Editing an antibody Fv against a bacterial dCTP deaminase

The antibody covered a mixed surface on a bacterial dUMP-forming dCTP deaminase, made of short helices, strands and loops, with hydrophobic patches lying among charged side chains. All structures and outcomes were computed, each effect coming from a model's assessment of the interface and none from measurement.

Target sequence: MILSDRDILARIKNRSLKIEPFDVRMLQPSTIDFHLDSKISVFDNWQTGMIDLAKKQDVSRVIDIGKKGSFIIHPGEFILGSTIERLTLPNDLAAKVEGRSSLGRLGLVIHATAGYVDPGFSGNLTLEISNISRLPIKLYAGMRIGQMAFIMMSSPVMNPYGSKKLGSKYQGQTGPTASKIWKDFRK

Starting Fv: VH: EVQLVESGGGLVQPGGSLRLSCAASGFTNGNDLTHWVRQAPGKGLEWVASIYMLYDFTYYADSVKGRFTISADTSKNTAYLQMNSLRAEDTAVYYCAREEGDDEFFYDNYLEYWGQGTLVTVSS VL: DIQMTQSPSSLSASVGDRVTITCRASQDRYSEFAWYQQKPGKAPKLLIYSADDLGSGVPSRFSGSRSGTDFTLTISSLQPEDFATYYCQQYDRTYAKLTFGQGTKVEIK

Modelled complex:
């Protein structure tokens, strides 16, 4: 069951759902908007010829473009962004990250996967931003970059994201967070 | 032309009640926040309450929480401040204020439009 | 809650002087500072928004700047009509609360 605007507001008012910062103008009929933070990760390819999934590699670096800054993402470029908003989900809600249709029609993609966020997650969301158009796109810090819907679980999860049993990789993350896939490979 | 007009101020005894109105006209964005800001005689500005009319979503300063209620009538484009259990320290000029902000960027709250204020005096 | 410390609380200056008023916020909430001018018996008037953007009809002698949580209003050449009280303001995005500085009264000698 997807939360309506009424349900989202009720959850924010009773503090079972935390979105920080929250502005009621972010609210849409079945989603909330979120905004692009000034910290982004760019991929510098000078250090390696490939990404080896089994290895911890420094393939990107974080830059801060500033609160009034902009960044030009070129055709074929991939960067990591972050949301300004920190999300904390209760044990009975998941979230789904979606792009904005108006940006998608220009070739801006803000996630490479479905963008599912497990119950119990706490942190800023990392955005997987691609320009699939033929023209450079100018992004602005603080712009509305995406939206999210909230999915009510049929029952609270037994093992929330970040519990010791799960080995969760990204709990408590801030800013654009590099992939930790290398942790899945044993030595 | 954008206008904000406050009304309903006056003299009231401690423990009494008063309702202020803020009538808005000329705004192109009907869904922005409306604020009440007060100023006690000889003192600085103090935010009191805000409402987002579209969702009837309200915010209150701690000093008035539980005593004041902000509401709106969207058909009249009017916000109201119901003030109950009034105290001497609530004596002030009450302004309504509103922004007409850009919805493509992270929301800010700068108060571009102000009414002329209405005086509330709480004395025994 | 965010605390706003505005200084000085008052100042006296001559026409033509450069005047600087400062505000410090206790926390950064991804909001911008605004500055307001208020003359006696009048409603406040927006001077500066988004830390350094001039409000409508505001003379260019007014400017704003930001360094971290420190915000500055500058009047490059004080005019007789600049006699007023000035307030800084920040928006606490976590709780949607507006916070004003205590005010700075500018008196022209």
């Amino acid at each position: 069951m997807i939360l309506s605007d009424r349900d989202i507001l009720a959850r924010i008012k009773n503090r079972s759902l935390k979105i920080e910062p929250f502005d009621v103008r972010m609210l849409q009929p079945s989603t909330i908007d979120f905004h692009l933070d000034s910290k982004i990760s760019v991929f510098d390819n000078w250090q390696t010829g490939m990404i080896d999934l089994a290895k911890k590699q420094d393939v990107s670096r974080v830059i801060d473009i500033g609160k009034k800054g902009s960044f030009i993402i070129h055709p074929g470029e991939f960067i990591l962004g972050s949301t300004i908003e920190r999300l904390t989900l209760p044990n009975d809600l998941a979230a789904k990250v979606e792009g904005r249709s108006s940006l998608g029609r220009l070739g801006l993609v803000i996630h490479a996967t479905a963008g599912y966020v497990d119950p119990g997650f706490s942190g800023n969301l990392t955005l997987e931003i691609s320009n699939i158009s033929r023209l450079p796109i100018k992004l602005y810090a603080g712009m509305r970059i995406g939206q999210m819907a909230f999915i009510m679980m049929s029952s609270p999860v037994m093992n929330p994201y970040g519990s010791k049993k799960l080995g969760s990789k990204y709990q408590g993350q801030t800013g654009p967070t590099a992939s930790k896939i290398w942790k899945d490979f044993r030595k | 032309e954008v206008q904000l007009v406050e009304s309903g101020g006056g003299l009231v005894q401690p423990g009494g009640s008063l309702r202020l109105s803020c009538a808005a006209s000329g705004f192109t964005n009907g869904n922005d926040l409306t604020h009440w800001v007060r100023q006690a005689p000889g003192k600085g500005l103090e935010w009191v309450a805000s409402i987002y009319m579209l969702y009837d979503f309200t915010y209150y300063a701690d000093s008035v929480k539980g005593r004041f209620t902000i509401s709106a009538d969207t058909s009249k484009n009017t916000a109201y401040l119901q003030m109950n259990s009034l105290r001497a320290e609530d004596t002030a000029v009450y302004y309504c204020a509103r922004e007409e902000g850009d919805d493509e960027f992270f929301y800010d709250n700068y108060l571009e439009y102000w009414g002329q204020g209405t005086l509330v005096t709480v004395s025994s | 809650d965010i605390q706003m410390t505005q200084s000085p609380s008052s100042l006296s200056a001559s026409v033509g002087d450069r005047v600087t008023i400062t505000c410090r916020a206790s926390q950064d909430r991804y909001s911008e500072f605004a500055w307001y001018q208020q003359k006696p018996g009048k409603a406040p008037k927006l001077l500066i928004y988004s830390a350094d953007d001039l409000g409508s009809g505001v003379p260019s002698r007014f400017s704003g700047s930001r360094s971290g949580t420190d915000f500055t209003l500058t009047i490059s050449s004080l005019q007789p009509e600049d006699f007023a009280t000035y307030y800084c303001q920040q928006y606490d995005r976590t709780y949607a609360k507006l916070t004003f500085g205590q005010g700075t009264k500018v008196e022209i000698k």

Residues are numbered sequentially along each chain. Antibody residues are marked heavy or light, and all others belong to the target. Heavy CDR-H2 lay against Asp5, Leu9 and Val24, heavy CDR-H3 reached from Arg25 to Arg144, and the light chain faced Pro21, Lys67 and Lys68. Each trial was made on the parent, the best design up to that point.

Trial 1. Heavy F106Q + light Y91N left predicted binding about unchanged. In CDR-H3, heavy Phe106 had packed against Pro21, His35, Ile84 and Gly142. Glutamine retained His35, Ile84 and the backbone hydrogen bond to Gly142, which may have been enough. Light Tyr91 had only grazed the target, so asparagine had little to lose. The parent stayed.

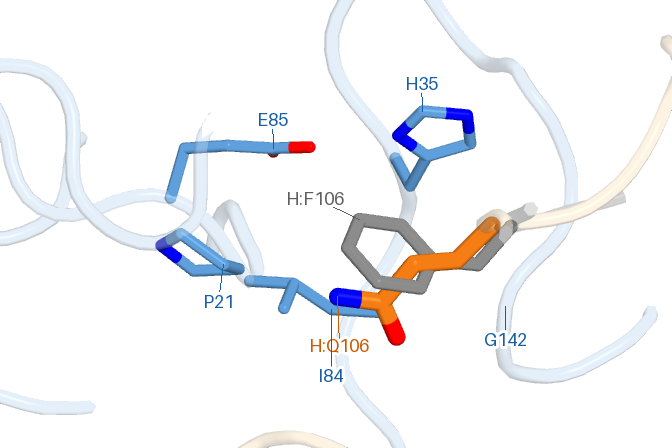
Heavy F106Q near Pro21, His35, Ile84 and Gly142, with the old side chain gray, the new one orange and target residues blue. The close-ups each come from a single predicted structure, whose polar contacts are dashed; the discussion ignores those that don't recur across predictions.

Trial 2. The binder with heavy Y55L + F105Y was predicted to underperform the parent. Heavy Tyr55 in CDR-H2 had hydrogen-bonded to Asp5 and packed against Asp5, Leu9, Val24 and Leu27. Leucine, shorter and without a hydroxyl, kept only Leu27. Heavy Tyr105 preserved the phenylalanine's packing on Tyr140 and Met143, making position 55 the likelier source of the loss.

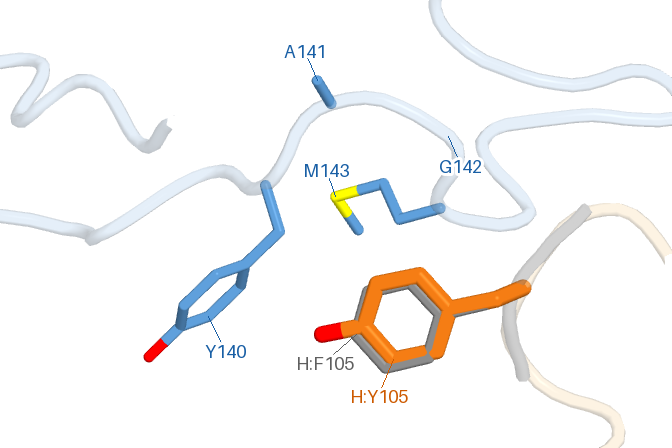
Heavy F105Y beside Tyr140, Ala141, Gly142 and Met143.

Trial 3. Heavy Y107M + light E32D had essentially no effect on modelled binding. Heavy Tyr107 had packed against Asp23, Arg25, Met26 and His35 and hydrogen-bonded to the Arg25 backbone, whereas methionine found no stable contact. In CDR-L1, light Asp32 formed a salt bridge with Lys67, which glutamate had only brushed. Either gain offset loss, or the tyrosine mattered less than its contacts suggested. Neither edit was kept.

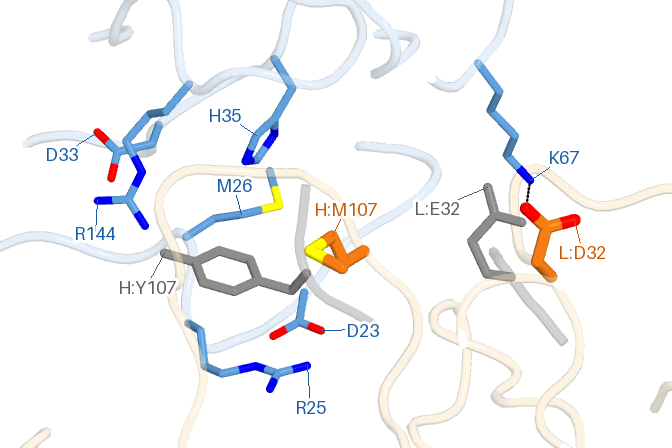
Heavy Y107M + light E32D, shown with Asp23, Arg25, Met26, His35 and Lys67.

Trial 4. With heavy L54Y + Y55L, predicted binding worsened sharply. Heavy position 54 made no lasting contact as either residue. Heavy Leu55 lost the hydrogen bond to Asp5 and merely skimmed Val24 and Leu27. The contacts did not fully explain why this fall exceeded that of trial 2, though a bulky neighbor might have disturbed the loop.

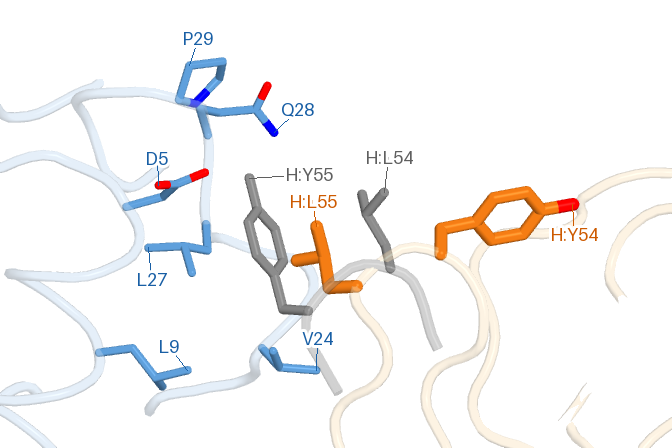
Heavy L54Y + Y55L near Asp5, Leu9, Val24 and Leu27.

Trial 5. The binder carrying light D28Q + Y30H fell short of the parent in the prediction. Neutral glutamine gave up the salt bridge from light Asp28 to Lys67. Light Tyr30 had hydrogen-bonded to Asp37 and packed against Lys67 and Ile84, while the smaller histidine rested on Pro21 instead. Either edit could have loosened the hold of CDR-L1.

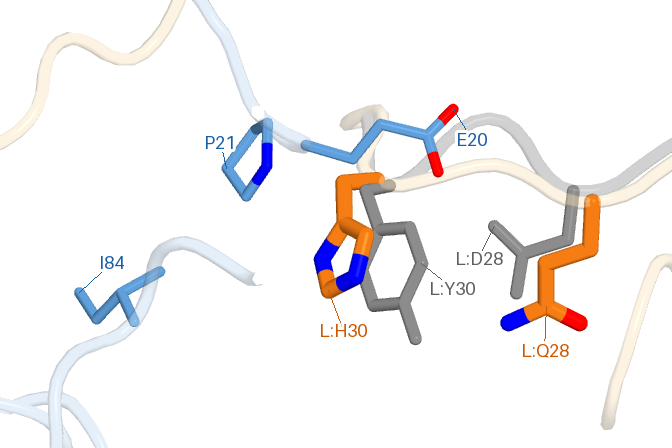
Light D28Q + Y30H with Glu20, Pro21 and Ile84, the old binder laid onto the new pose.

Trial 6. Heavy F105A + light Y30H was computed to be unfavorable. Alanine removed the heavy-chain ring that had covered Tyr140 and Met143, and heavy Glu104 next door lost its backbone hydrogen bond to Arg144. Light His30 again failed to reproduce the tyrosine's contacts, although light Glu32 gained a salt bridge to Lys67. Lost aromatic packing at either site was a plausible cause.

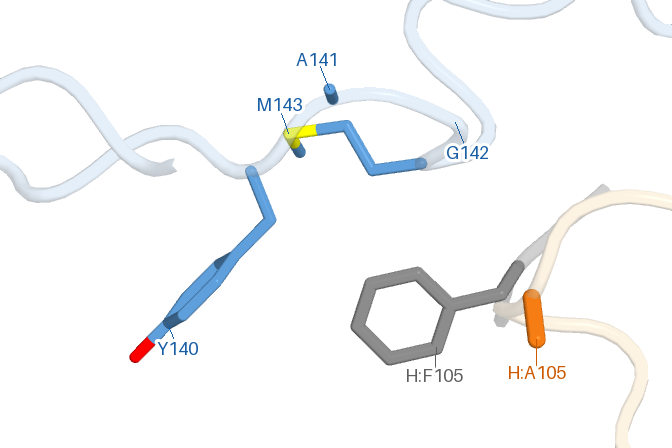
Heavy F105A facing Tyr140, Ala141, Gly142 and Met143.

Trial 7. For heavy Y55P + E104A, the prediction was much weaker binding. Heavy Pro55 made none of the tyrosine's contacts and may also have strained CDR-H2. Heavy Ala104 kept the backbone hydrogen bond to Arg144 but could not replace the glutamate's salt bridges to Arg100 and Arg144. Two separate anchors were removed together, so their shares of the loss were unknown.

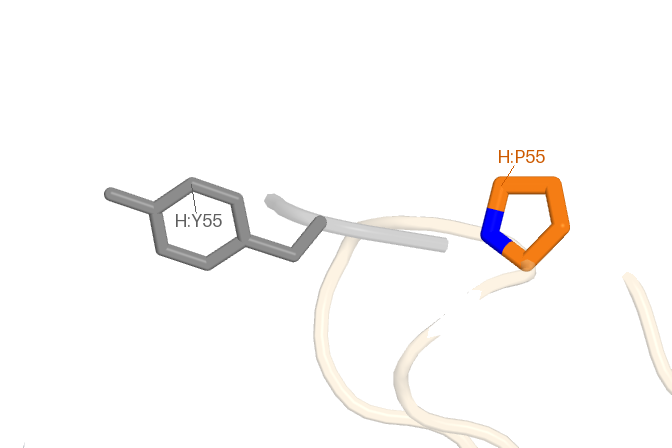
Heavy Y55P, the old binder laid onto the new pose, with no target residue close enough to draw.

Trial 8. The heavy Y55K + E99G variant was expected to bind less well than the parent. Heavy Lys55 hydrogen-bonded to Gln28, abandoning Asp5 and the hydrophobic patch, and glycine removed the salt bridge from heavy Glu99 to Arg25. The antibody shifted on the target: heavy Tyr52 and Phe57 lost packing, while CDR-L3 found new contacts that apparently did not compensate.

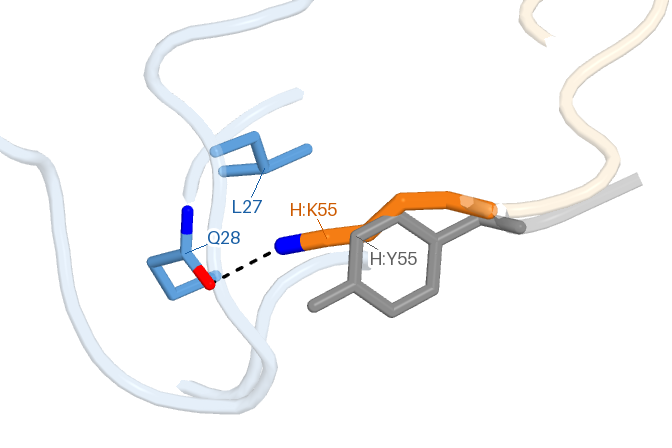
Heavy Y55K near Leu27 and Gln28, the old binder laid onto the new pose.

Trial 9. Heavy F57L + Y107P was roughly neutral in the model. Heavy Phe57 in CDR-H2 had touched Leu9, Lys13, Phe22 and Val24, and leucine reached only Leu9. Heavy Pro107 still packed against Asp23 and Arg25, though without the tyrosine's hydrogen bond, and light Asp52 gained a salt bridge to Lys67. Both edits may have been tolerated, or one may have masked the other. The parent was retained.

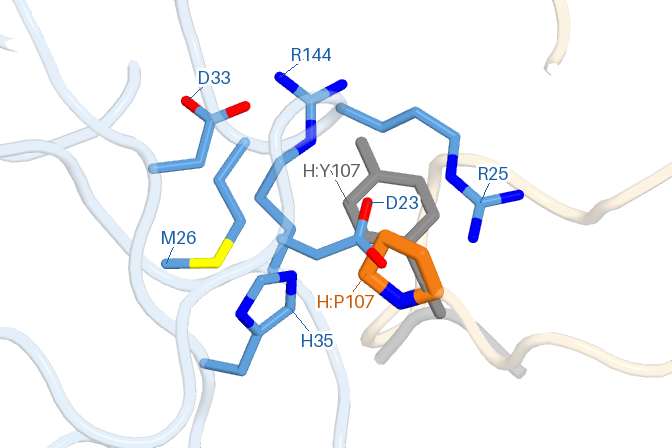
Heavy Y107P among Asp23, Arg25, Met26 and His35.

Trial 10. With heavy Y55W + D103W, computed binding declined. Heavy Trp55 packed only against Asp5, without the hydrogen bond, so a larger ring did not reproduce tyrosine's fit. Heavy Asp103 had made a backbone hydrogen bond to Arg144; tryptophan instead took up the site around Arg25 and His35 where heavy Tyr107 had sat. This apparent rearrangement of CDR-H3 also brought heavy Glu99 near the like-charged Asp23, which may have added to the cost.

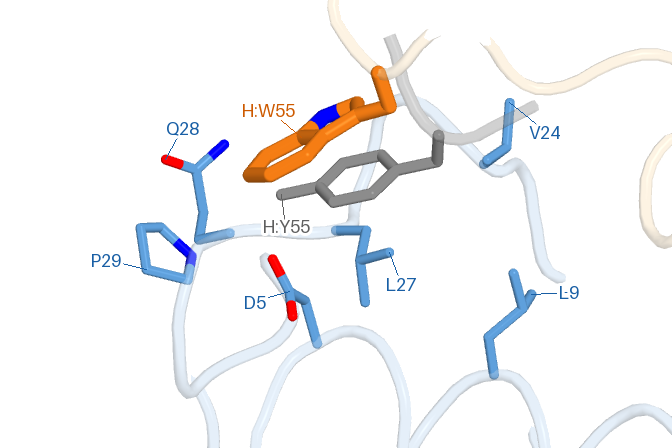
Heavy Y55W beside Asp5, Leu9, Val24 and Leu27.

Trial 11. The binder with heavy Y55K + F105Y trailed the parent in predicted binding. Heavy Lys55 only brushed Leu27, Gln28 and Pro29, and despite its positive charge did not pair with Asp5. Heavy Tyr105 kept Tyr140 and Met143 and added Gly142. As in trial 2, the contacts pointed to position 55.

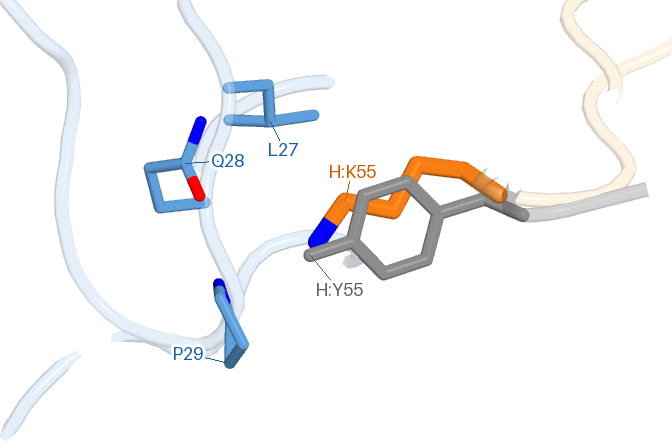
Heavy Y55K near Leu27, Gln28 and Pro29, the old binder laid onto the new pose.

Trial 12. Heavy Y107P + light R93Y was predicted to be favorable. In CDR-L3, light Arg93 had packed against Pro21, and tyrosine extended that contact to Asp23. Heavy Pro107 lay against Asp23, Arg25 and Met26, and heavy Asn109 gained a hydrogen bond to Asp23. Closer coverage of Asp23 may have outweighed some packing lost by CDR-H2, although neither edit was tested alone. This design became the parent.

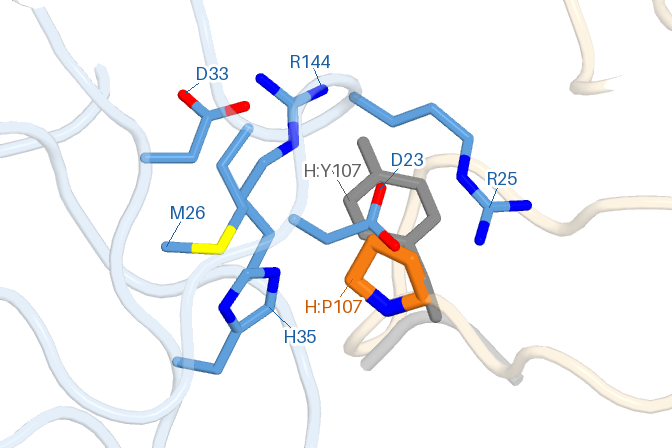
Heavy Y107P with Asp23, Arg25, Met26 and His35.

Trial 13. For heavy Y55E + F106Y, modelled binding dropped steeply. Heavy Glu55 replaced the hydrogen bond to Asp5 with a nearby like charge and lost the packing on Leu27. Heavy Tyr106 kept most of the phenylalanine's contacts, losing Glu85, while light Tyr93 slipped off Asp23. Repulsion from Asp5, on top of the missing ring, was the most plausible explanation.

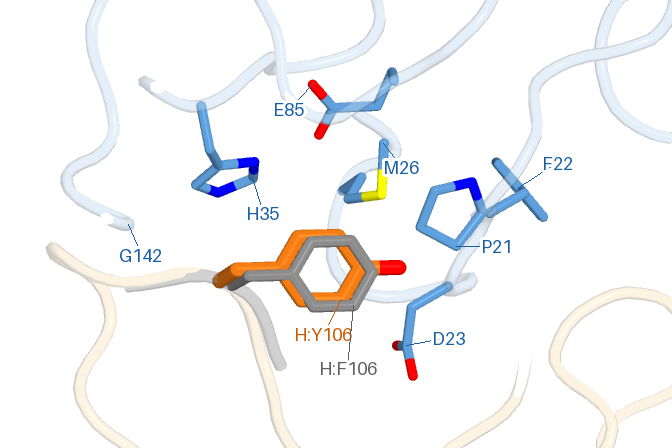
Heavy F106Y near Pro21, Met26, His35, Glu85 and Gly142.

Trial 14. The light Y93R + T94D variant was predicted to bind more weakly than the parent. Restoring light Arg93 kept Pro21 but lost Asp23, with no salt bridge in exchange. Light Thr94 had grazed Arg15, and aspartate made no persistent contact. The result supported a role for light Tyr93, though the accompanying edit prevented a firm assignment.

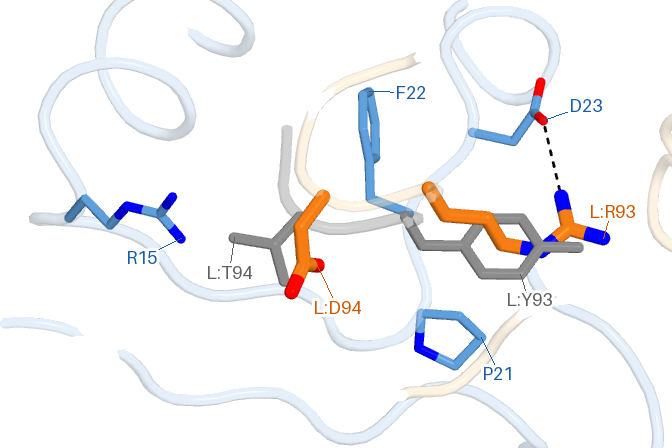
Light Y93R + T94D with Arg15, Pro21, Phe22 and Asp23.

Trial 15. Heavy G101Y + D103P was computed to improve binding. Heavy Gly101 had made no stable contact, whereas tyrosine packed against Arg25, whose flat guanidinium group and long aliphatic stem suit an aromatic partner. Heavy Pro103 preserved the backbone hydrogen bond to Arg144, for which the aspartate side chain was evidently unnecessary. Removing a glycine and adding a proline may also have stiffened CDR-H3. Both edits were carried forward.

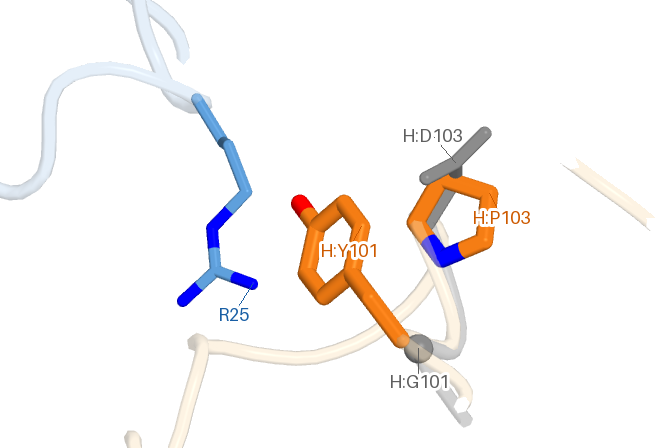
Heavy G101Y + D103P, shown with Arg25.

The best design came from trial 15 and combined heavy G101Y + D103P + Y107P with light R93Y. Its interface was modelled confidently, and its predicted binding was far better than that of the starting Fv.

Final Fv: VH: EVQLVESGGGLVQPGGSLRLSCAASGFTNGNDLTHWVRQAPGKGLEWVASIYMLYDFTYYADSVKGRFTISADTSKNTAYLQMNSLRAEDTAVYYCAREEYDPEFFPDNYLEYWGQGTLVTVSS VL: DIQMTQSPSSLSASVGDRVTITCRASQDRYSEFAWYQQKPGKAPKLLIYSADDLGSGVPSRFSGSRSGTDFTLTISSLQPEDFATYYCQQYDYTYAKLTFGQGTKVEIK

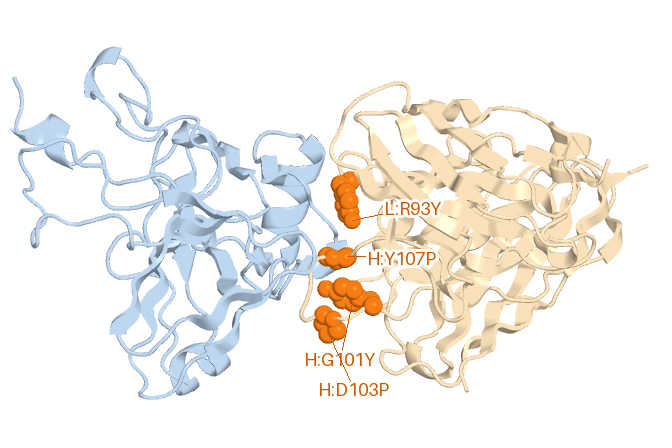
The final complex, with the target pale blue, the binder pale orange and side chains that differ from the start as orange spheres.

The predictions favored a binder that enclosed Arg25, with acids at heavy 32 and 99, a hydrogen bond from heavy Asn109, and packing from heavy Leu33, Tyr52, Tyr101 and Pro107. Beside Asp5 and Leu27 they favored tyrosine at heavy 55, which supplied both a hydroxyl and a ring. Every variant replacing it fared worse, although each also carried another edit.

Elsewhere, the preferred designs had aromatic rings at heavy 105 for Tyr140 and Met143, and at light 30 and 93 around Pro21. Glutamate at heavy 104 paired with Arg100 and Arg144, and acids at light 52 and 53 met Lys67. The CDR-H3 backbone hydrogen-bonded to Gly142 and Arg144, while the side chains at heavy 103, 106 and 107 appeared more adaptable. The predictions argued against placing an acid next to Asp5, shrinking the rings at heavy 55, heavy 105 or light 30, and removing the acids that faced the target's arginines and lysines.